This site on a bacterial TauD/TfdA-like domain-containing protein posed a problem of mixed chemistry. Its helices set greasy side chains among glutamates and a lysine, with arginines on the strands nearby, so a binder had to cover nonpolar surface while accommodating charges of both signs.

Target sequence: MPEPTVGFPAAAADFPGKVLEGIEEDLLRYGLGVVRLDEPLPNDHFRKLGSALGTAIPETAPAVQSYVEDGVVLNLLADAGITQDVSLQPFASNPLSLHSEGSGRSVADQPRYIVLMCVEPGDNSASTVLVPMDEVAAGLDAEDLRLLRATRYADAPGVPTVVRARGDHTVFSFRDFQQDALRWVCEAEGATPDAVNGALGRLLARMYDARGASGVLWSRGLLVVIDNTRFFHGRTAGLPHAAARTRHLKRLRIR

Starting binder, a 116-residue nanobody: QVQLVESGGGLVRTGGSLRLSCAASGSISSILVVKWYRQAPGLQREWIATITRVGLKDYASSVEGRFTGSRENEETVYLYLNNLEPEDTAVYYCEVLLDDDFEWYWGQGTQVTVSS

Predicted starting complex, target first:
């Protein structure tokens, strides 16, 4: 199984140069680009990195507008505490279960890349968890994959199936529903509700049992690019009341 | 002065194929990223493909599987359009990020017309 790169050191002043090329090479190879910058990129270079990968997706949720810069850069200040509001989850200190970004949306509306850069790691101990989709797929048997290739969320027309192929890779559009029941439709021949729910349960189990899972421990200048078609991601619990300094990440979502 | 020239458009029947090219001229050393767009009559310009120098590729769902981006050399890139349909009729544009100055430049467009 591919080992996510540890990342490579670089000077922010050398951007784009080897910073951009190194990130692109690691994205192509591993679906994950990690660079340890000596300081965070300034906003204009951060945005230029995003534009080199694709098109930045506007941050339009009303609840986060005071954290949005230039319409597309989200300043994730870990000051929301614990929340049930989905739009505020990136700001929260509670754990965030494994998912692909935008799993209930059409492929055209899902980000391809998520760019995260640490401006200030703060005292929050939460880490970002990354789980390779190809490893998860390798842990599912052929019948489970057959069913999941024909299964999609029931609630949104145009969503992709839970499993699809993209070149040599297996892509999931799926999230851990935790206590909630997933409503689904399945068009596979001979599918029964028990068989499909079983396949979904085994998918979830493999996501949390993947040996290639990696944790990102944020430090100032760490920049991570996640291919949303190659990795599930999530977050461990943070320390909501003990932090002396607030963690500050910047995010771009790229289509 | 940087100039981008798209070419390879034309008239083709349904099911046909075309190869569009986007070439940078002047003293430019290489294209880091090409983005392809199209604009059908009366519609907004839509993104259809992004190809980076190292080979990362992404396509709009409307063209995935039918269109393929490739690179001829550091100054010229292609978009192969296969299994064309009348709905693919549009002016096709490239937008490129150049290595020398890290700025984006637009081409002027090339017409593709698909007859039934």
């Amino acid at each position: 199984m591919p080992e996510p790169t540890v990342g490579f050191p670089a000077a922010a002043a050398d951007f784009p140069g080897k910073v951009l090329e190194g990130i692109e090479e690691d994205l192509l190879r591993y679906g994950l680009g990690v660079v340890r910058l000596d300081e965070p990129l300034p906003n204009d270079h951060f945005r230029k990195l995003g534009s080199a990968l694709g098109t930045a997706i506007p941050e339009t949720a009303p609840a986060v507008q005071s954290y949005v810069e230039d319409g597309v850069v989200l300043n994730l200040l870990a000051d929301a505490g614990i929340t049930q509001d989905v739009s505020l989850q990136p700001f929260a200190s509670n754990p965030l279960s494994l998912h692909s970004e935008g799993s209930g949306r059409s492929v055209a509306d899902q980000p391809r890349y998520i760019v995260l850069m640490c401006v200030e790691p703060g005292d929050n101990s939460a880490s970002t968890v990354l789980v390779p989709m190809d490893e998860v797929a390798a842990g599912l048997d052929a019948e489970d994959l057959r069913l999941l290739r024909a299964t999609r969320y029931a609630d949104a027309p145009g969503v992709p199936t839970v499993v699809r192929a993209r070149g040599d890779h297996t892509v999931f559009s799926f999230r851990d529903f935790q206590q909630d029941a997933l409503r689904w439709v399945c068009e596979a021949e001979g599918a029964t509700p028990d068989a499909v729910n079983g396949a979904l349960g085994r998918l979830l189990a493999r996501m949390y049992d993947a040996r290639g899972a990696s944790g990102v421990l944020w430090s100032r200048g760490l920049l991570v690019v996640i291919d949303n078609t190659r990795f599930f991601h999530g977050r461990t619990a943070g320390l909501p009341h003990a932090a002396a300094r607030t963690r500050h990440l910047k995010r771009l979502r790229i289509r | 002065q940087v100039q981008l020239v798209e070419s390879g458009g034309g008239l083709v029947r349904t099911g046909g194929s075309l190869r569009l090219s986007c070439a940078a001229s002047g003293s430019i050393s290489s294209i880091l990223v090409v983005k392809w767009y199209r604009q059908a009559p009366g519609l907004q310009r839509e993104w259809i493909a992004t190809i980076t120098r190292v080979g990362l590729k992404d396509y709009a769902s409307s063209v995935e599987g039918r269109f393929t981006g490739s690179r001829e050399n550091e100054e010229t890139v292609y978009l192969y359009l296969n299994n064309l349909e009348p709905e693919d009729t549009a002016v096709y544009y490239c937008e490129v990020l150049l290595d020398d100055d890290f700025e984006w430049y637009w081409g002027q467009g090339t017409q593709v017309t698909v007859s039934s």

All structures were computed, and every effect reported here came from a prediction about the interface, not from a measurement. Residues were numbered sequentially along each chain, without an antibody numbering scheme. Each variant was made from and compared with the current lead, initially the starting binder.

## Variant 1: Leu32 to Phe

With Leu32 changed to Phe, predicted affinity held steady. This CDR1 leucine had only grazed target Leu20, whereas the ring lay against Pro16, Leu20 and Glu21. The binder's framework Glu64 lost its salt bridge to target Arg166. The wider contact brought no net benefit, and Leu32 stayed.

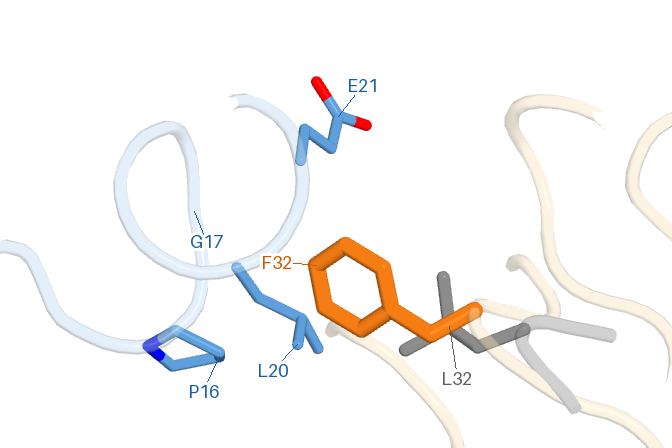
Leu32 to Phe near target Pro16, Leu20 and Glu21, with the old side chain gray, the new one orange and target residues blue. Throughout, dashed lines are the polar contacts of just the one model drawn; the text follows the consensus of the predictions, so the two can differ.

## Variant 2: Leu32 to Gln

Leu32 to Gln was likely a setback. Glutamine rested on target Leu20, which leucine had hardly reached, but its polar amide was presumably a poor partner for that greasy side chain.

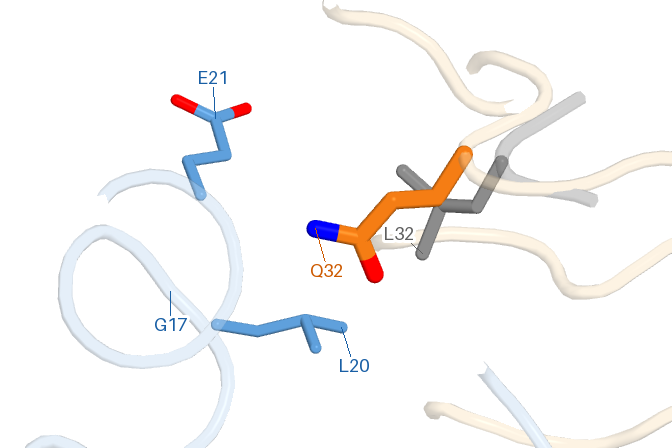
Leu32 to Gln beside target Gly17, Leu20 and Glu21.

## Variant 3: Tyr59 to Gln

Changing Tyr59 to Gln probably made a much worse binder. This CDR2 tyrosine had made a backbone hydrogen bond to target Arg255, and the variant could not be placed reliably on the target. Since glutamine has the same backbone, that bond offered no clear explanation.

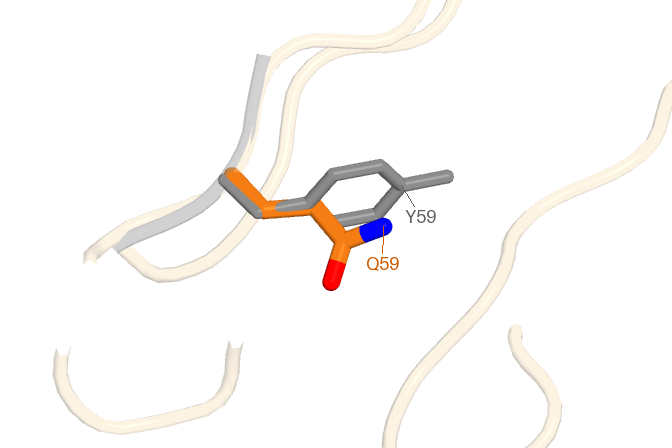
Tyr59 to Gln, laid onto the earlier design's pose, with no target residue close enough to be drawn.

## Variant 4: Arg53 to Ser

Arg53 to Ser left the binder's predicted hold far looser. The CDR2 arginine had formed a salt bridge with target Glu21, which a short, neutral serine could not replace. No dependable binding arrangement emerged.

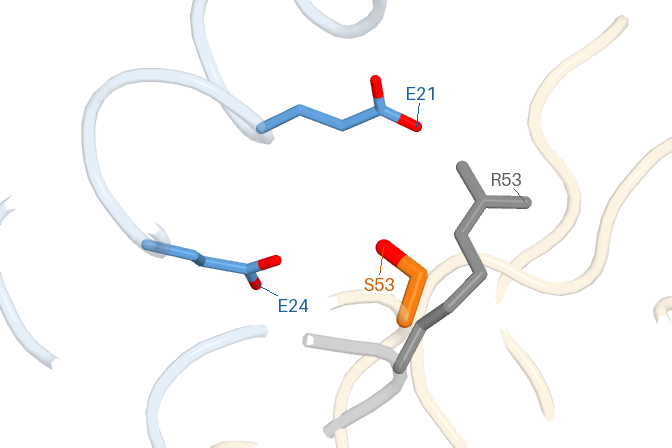
Arg53 to Ser near target Glu21 and Glu24.

## Variant 5: Tyr59 to Phe

With Phe in place of Tyr59, computed affinity stayed about level, and the lead was unchanged. The backbone bond to target Arg255 disappeared, leaving no consistent contact at this position. Set against the glutamine result, this suggested that the aromatic ring mattered, perhaps by supporting the binder's own structure.

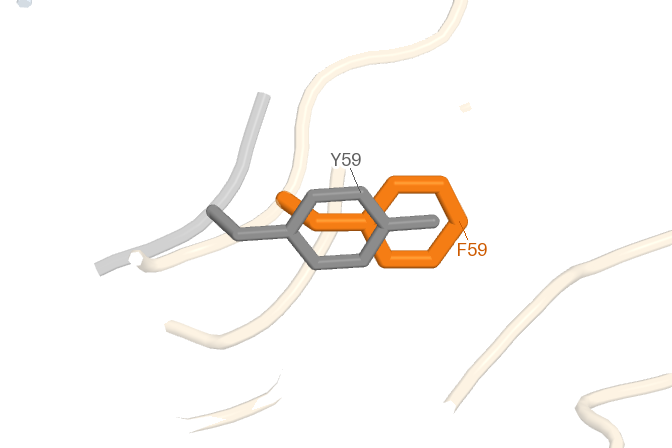
Tyr59 to Phe, with no target residue near enough to be shown.

## Variant 6: Val33 to Ile

Val33 to Ile was predicted to be a large setback. The CDR1 valine had sat against target Ala52, and with isoleucine the complex had no trustworthy pose. There may have been no room for even one more carbon.

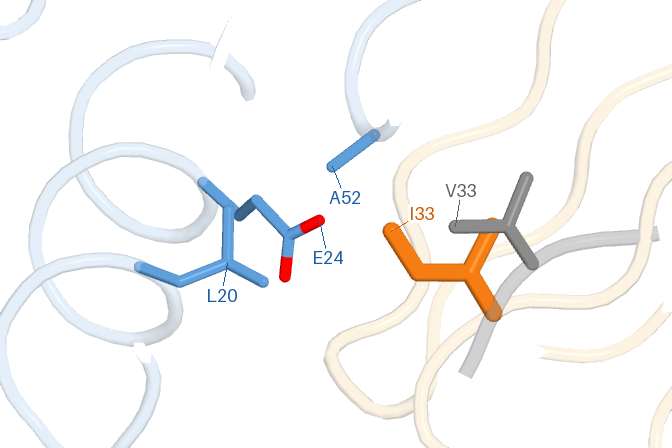
Val33 to Ile among target Leu20, Glu24 and Ala52.

## Variant 7: Arg53 to Ala

Arg53 to Ala probably gave a worse binder. The salt bridge to target Glu21 was gone, and alanine only brushed Glu24. Both replacements at this position thus pointed to the value of the charge pair, although the contacts did not show why serine cost more.

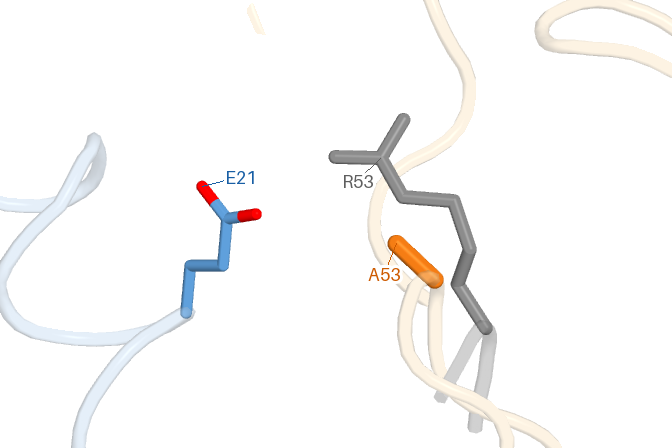
Arg53 to Ala beside target Glu21.

## Variant 8: Phe102 to Asn

Phe102 to Asn tightened the modelled hold, and this variant became the current lead. In CDR3, asparagine kept phenylalanine's contact with target Pro16 and its backbone hydrogen bond to Lys48, while adding contact with Phe15 and a hydrogen bond to His45. A small amide may have suited this partly polar spot better than a ring.

Elsewhere, binder Leu32 reached target Pro16 and binder Asp58 bonded to target Tyr113. Binder Lys35 stopped packing against target Gly54, and binder Trp104 lost its hydrogen bond to target Ser51.

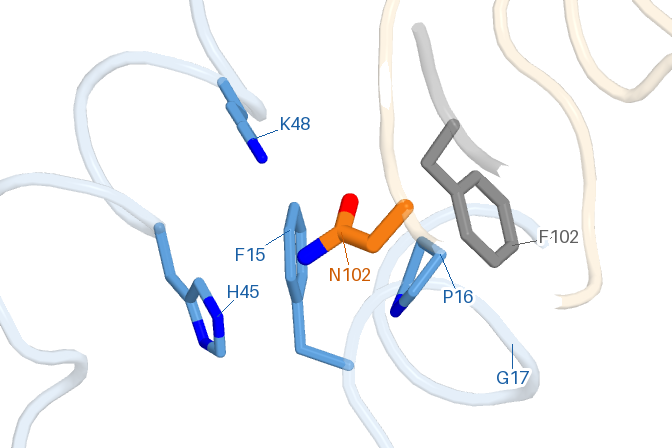
Phe102 to Asn with target Phe15, Pro16, His45 and Lys48.

## Variant 9: Leu97 to Trp

With Leu97 changed to Trp, predicted affinity rose, and the new lead carried both Trp97 and Asn102. The CDR3 leucine had scarcely met target Leu20. The broad indole spread across Phe15, Pro16, Leu20, Lys48 and Ala52, apparently filling a largely nonpolar space that had been underused.

Binder Trp104 regained its bond to target Ser51 but left Ala52. The hydrogen bonds from binder Asp58 to target Tyr113 and from binder Asn102 to target His45 were lost, so neither seemed essential.

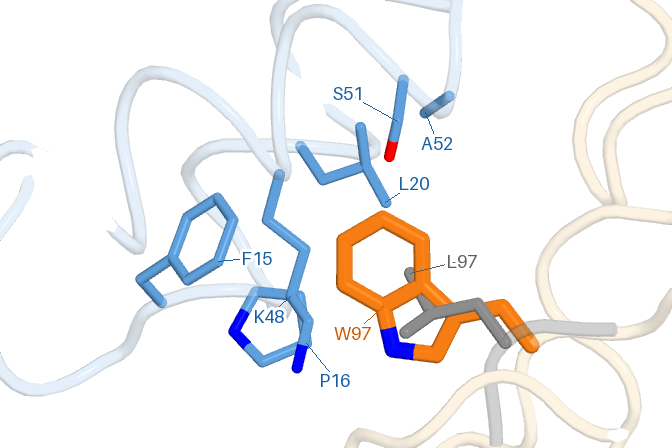
Leu97 to Trp against target Phe15, Pro16, Leu20, Lys48 and Ala52.

## Variant 10: Leu32 to Phe

On this lead, Leu32 to Phe was likely a step backward. Leucine now packed against target Pro16. The ring touched Pro16 and Glu21 but not Leu20, which it had reached in the starting binder. With binder Trp97 covering that patch, a previously neutral change may have become a source of crowding.

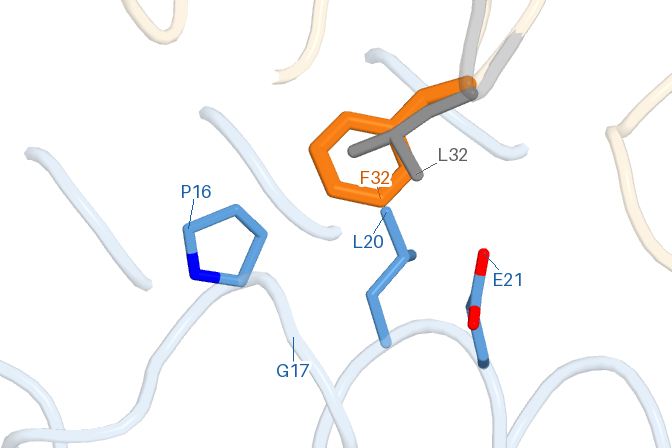
Leu32 to Phe near target Pro16, Gly17, Leu20 and Glu21.

## Variant 11: Val54 to Ile

Val54 to Ile probably produced a far weaker binder. Both side chains lay against target Glu21, Glu24 and Glu25 at this CDR2 position. However, binder Leu56 lost contact with target Glu24, and binder Trp104 lost its bond to target Ser51. The extra bulk may have shifted the binder, though these losses hardly explained so large an effect.

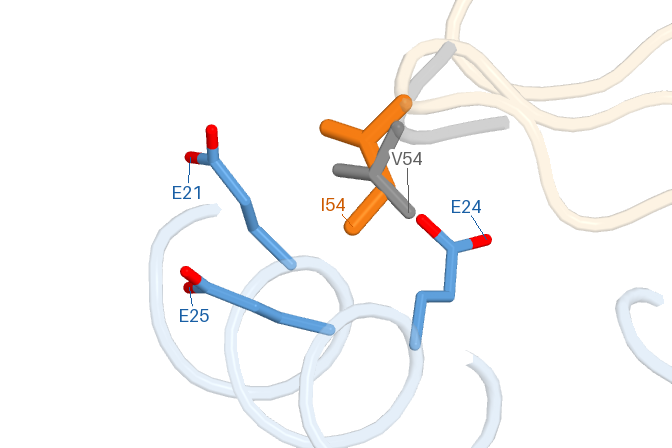
Val54 to Ile against target Glu21, Glu24 and Glu25.

## Variant 12: Leu32 to Gln

Leu32 to Gln left the expected grip much looser than the current lead's. Where leucine had rested on target Pro16, glutamine yielded no credible model of the complex. As before, an amide seemed ill suited to this nonpolar neighborhood.

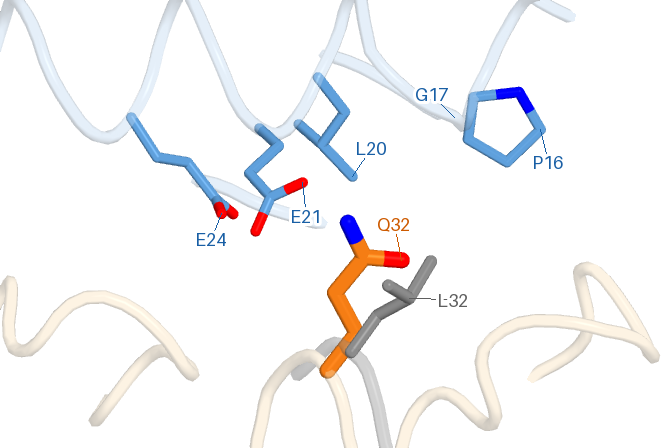
Leu32 to Gln near target Pro16, Leu20, Glu21 and Glu24.

## Variant 13: Asn102 to Phe

With Asn102 returned to Phe, computed affinity fell sharply. The ring kept the Pro16 contact and the backbone bond to Lys48, and also packed against target Phe15, His45 and Lys48. Binder Trp104 regained target Ala52, but binder Trp97 lost target Leu20. The two aromatic side chains probably competed for the same surface, so the benefit of Trp97 appeared to depend on a smaller neighbor at 102.

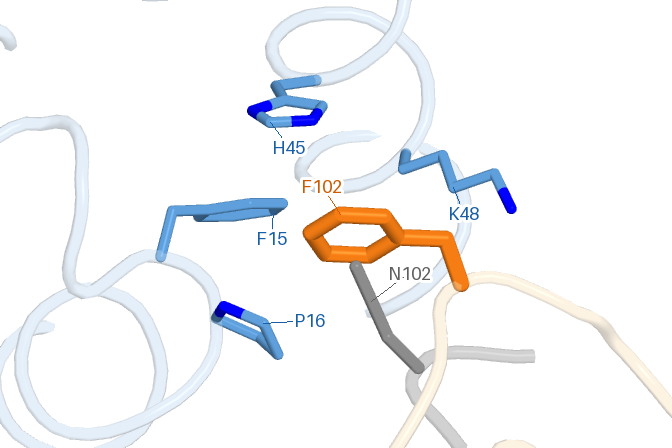
Asn102 to Phe with target Phe15, Pro16, His45 and Lys48.

## Variant 14: Leu56 to Met

Leu56 to Met was likely a wash, and it was not carried forward. Methionine matched the CDR2 leucine's contacts with target Glu24, Leu27 and Leu28, as might be expected of a flexible chain of similar size. Binder Glu64 lost its salt bridge to target Arg166 without evident cost.

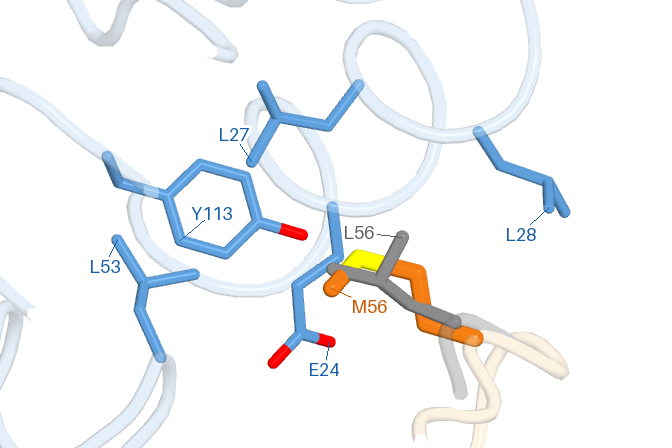
Leu56 to Met near target Glu24, Leu27 and Leu28.

## Variant 15: Leu56 to Ile

Changing Leu56 to Ile probably weakened binding. Isoleucine also met target Glu24, Leu27 and Leu28. Binder Asp58 bonded to target Tyr113 and binder Trp104 touched target Ala52, while the Glu64 salt bridge was lost, as with methionine. These contacts did not explain the decline, but branching next to the backbone may have fitted poorly.

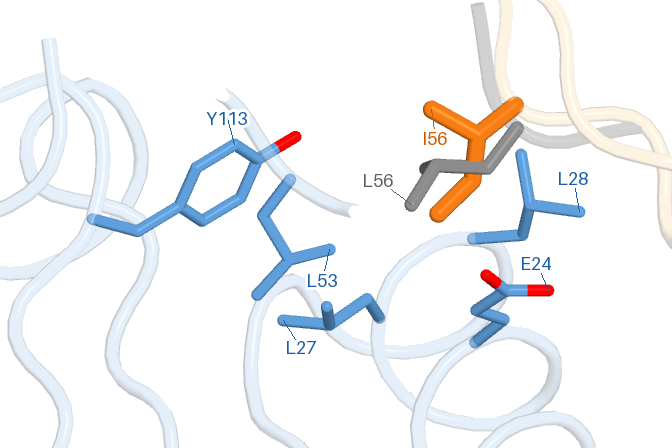
Leu56 to Ile beside target Glu24, Leu27 and Leu28.

## Variant 16: Leu56 to Phe

Leu56 to Phe greatly loosened the predicted hold. Leucine had fitted against target Glu24, Leu27 and Leu28, but the phenylalanine variant found no convincing position on the target. A wide, rigid ring was perhaps the wrong shape for this space.

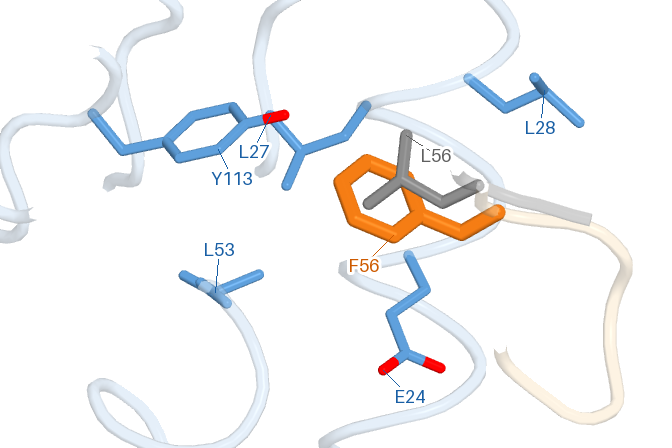
Leu56 to Phe among target Glu24, Leu27, Leu28, Leu53 and Tyr113.

## Variant 17: Leu56 to Arg

With Arg introduced in place of Leu56, predicted affinity rose, and the change was kept. Arginine gave up target Leu28 but packed against Glu24, Leu27, Leu53 and Tyr113. It also formed a salt bridge with Glu24 and hydrogen bonds to Tyr113 and the Ala52 backbone. Its slender chain apparently fitted as methionine's had, while its charged tip engaged polar groups that the nonpolar replacements could not.

Binder Leu32 gained contact with target Glu21. Binder Asp58 packed against and hydrogen-bonded to target Tyr113, but lost its salt bridge to Arg166.

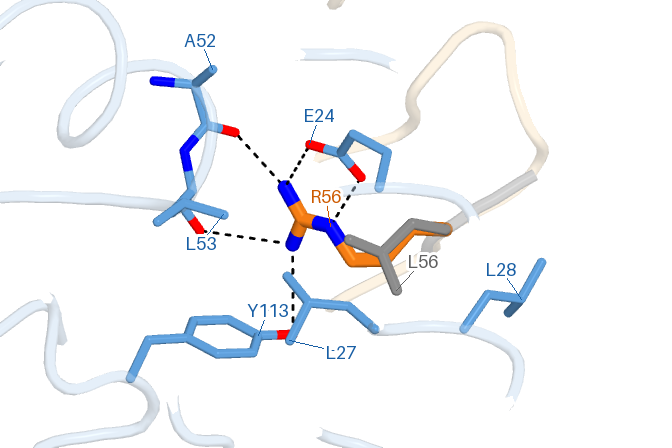
Leu56 to Arg with target Glu24, Leu27, Ala52, Leu53 and Tyr113.

## The resulting design

The best design combined Phe102 to Asn, Leu97 to Trp and Leu56 to Arg. It was predicted to bind far better than the starting nanobody, and its interface was modelled with confidence.

Final sequence: QVQLVESGGGLVRTGGSLRLSCAASGSISSILVVKWYRQAPGLQREWIATITRVGRKDYASSVEGRFTGSRENEETVYLYLNNLEPEDTAVYYCEVWLDDDNEWYWGQGTQVTVSS

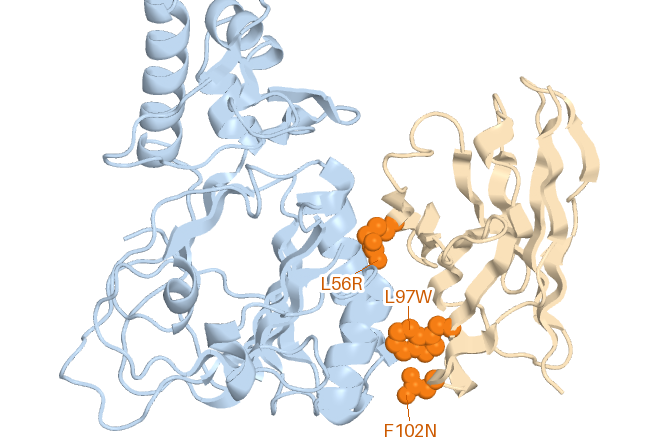
The whole final complex, with the target pale blue, the binder pale orange and the side chains that differ from the start as orange spheres.

## What the predictions favored

On the target's acidic helix, the predictions favored long, positive binder side chains: Arg53 for Glu21 and Arg56 for Glu24. Over the patch formed by target Phe15, Pro16, Leu20 and Ala52, they favored one large aromatic, Trp97, flanked by a compact Asn102 and an aliphatic Leu32.

Other binder residues supported the final interface but were never varied. Lys35 bonded to the backbone of target Ser51 and Gly54, Thr52 to Glu24, and Trp104 to Ser51, while Asp58 and Glu64 paired with target Arg112 and Arg166, respectively.

The predictions argued against enlarging the binder's valines at 33 and 54, removing the charge at 53 or the ring at 59, placing glutamine at 32, and using isoleucine or phenylalanine at 56. They also disfavored phenylalanine at 32 or 102 once Trp97 was present. Overall, they favored matched charges and well-fitted shapes over added bulk.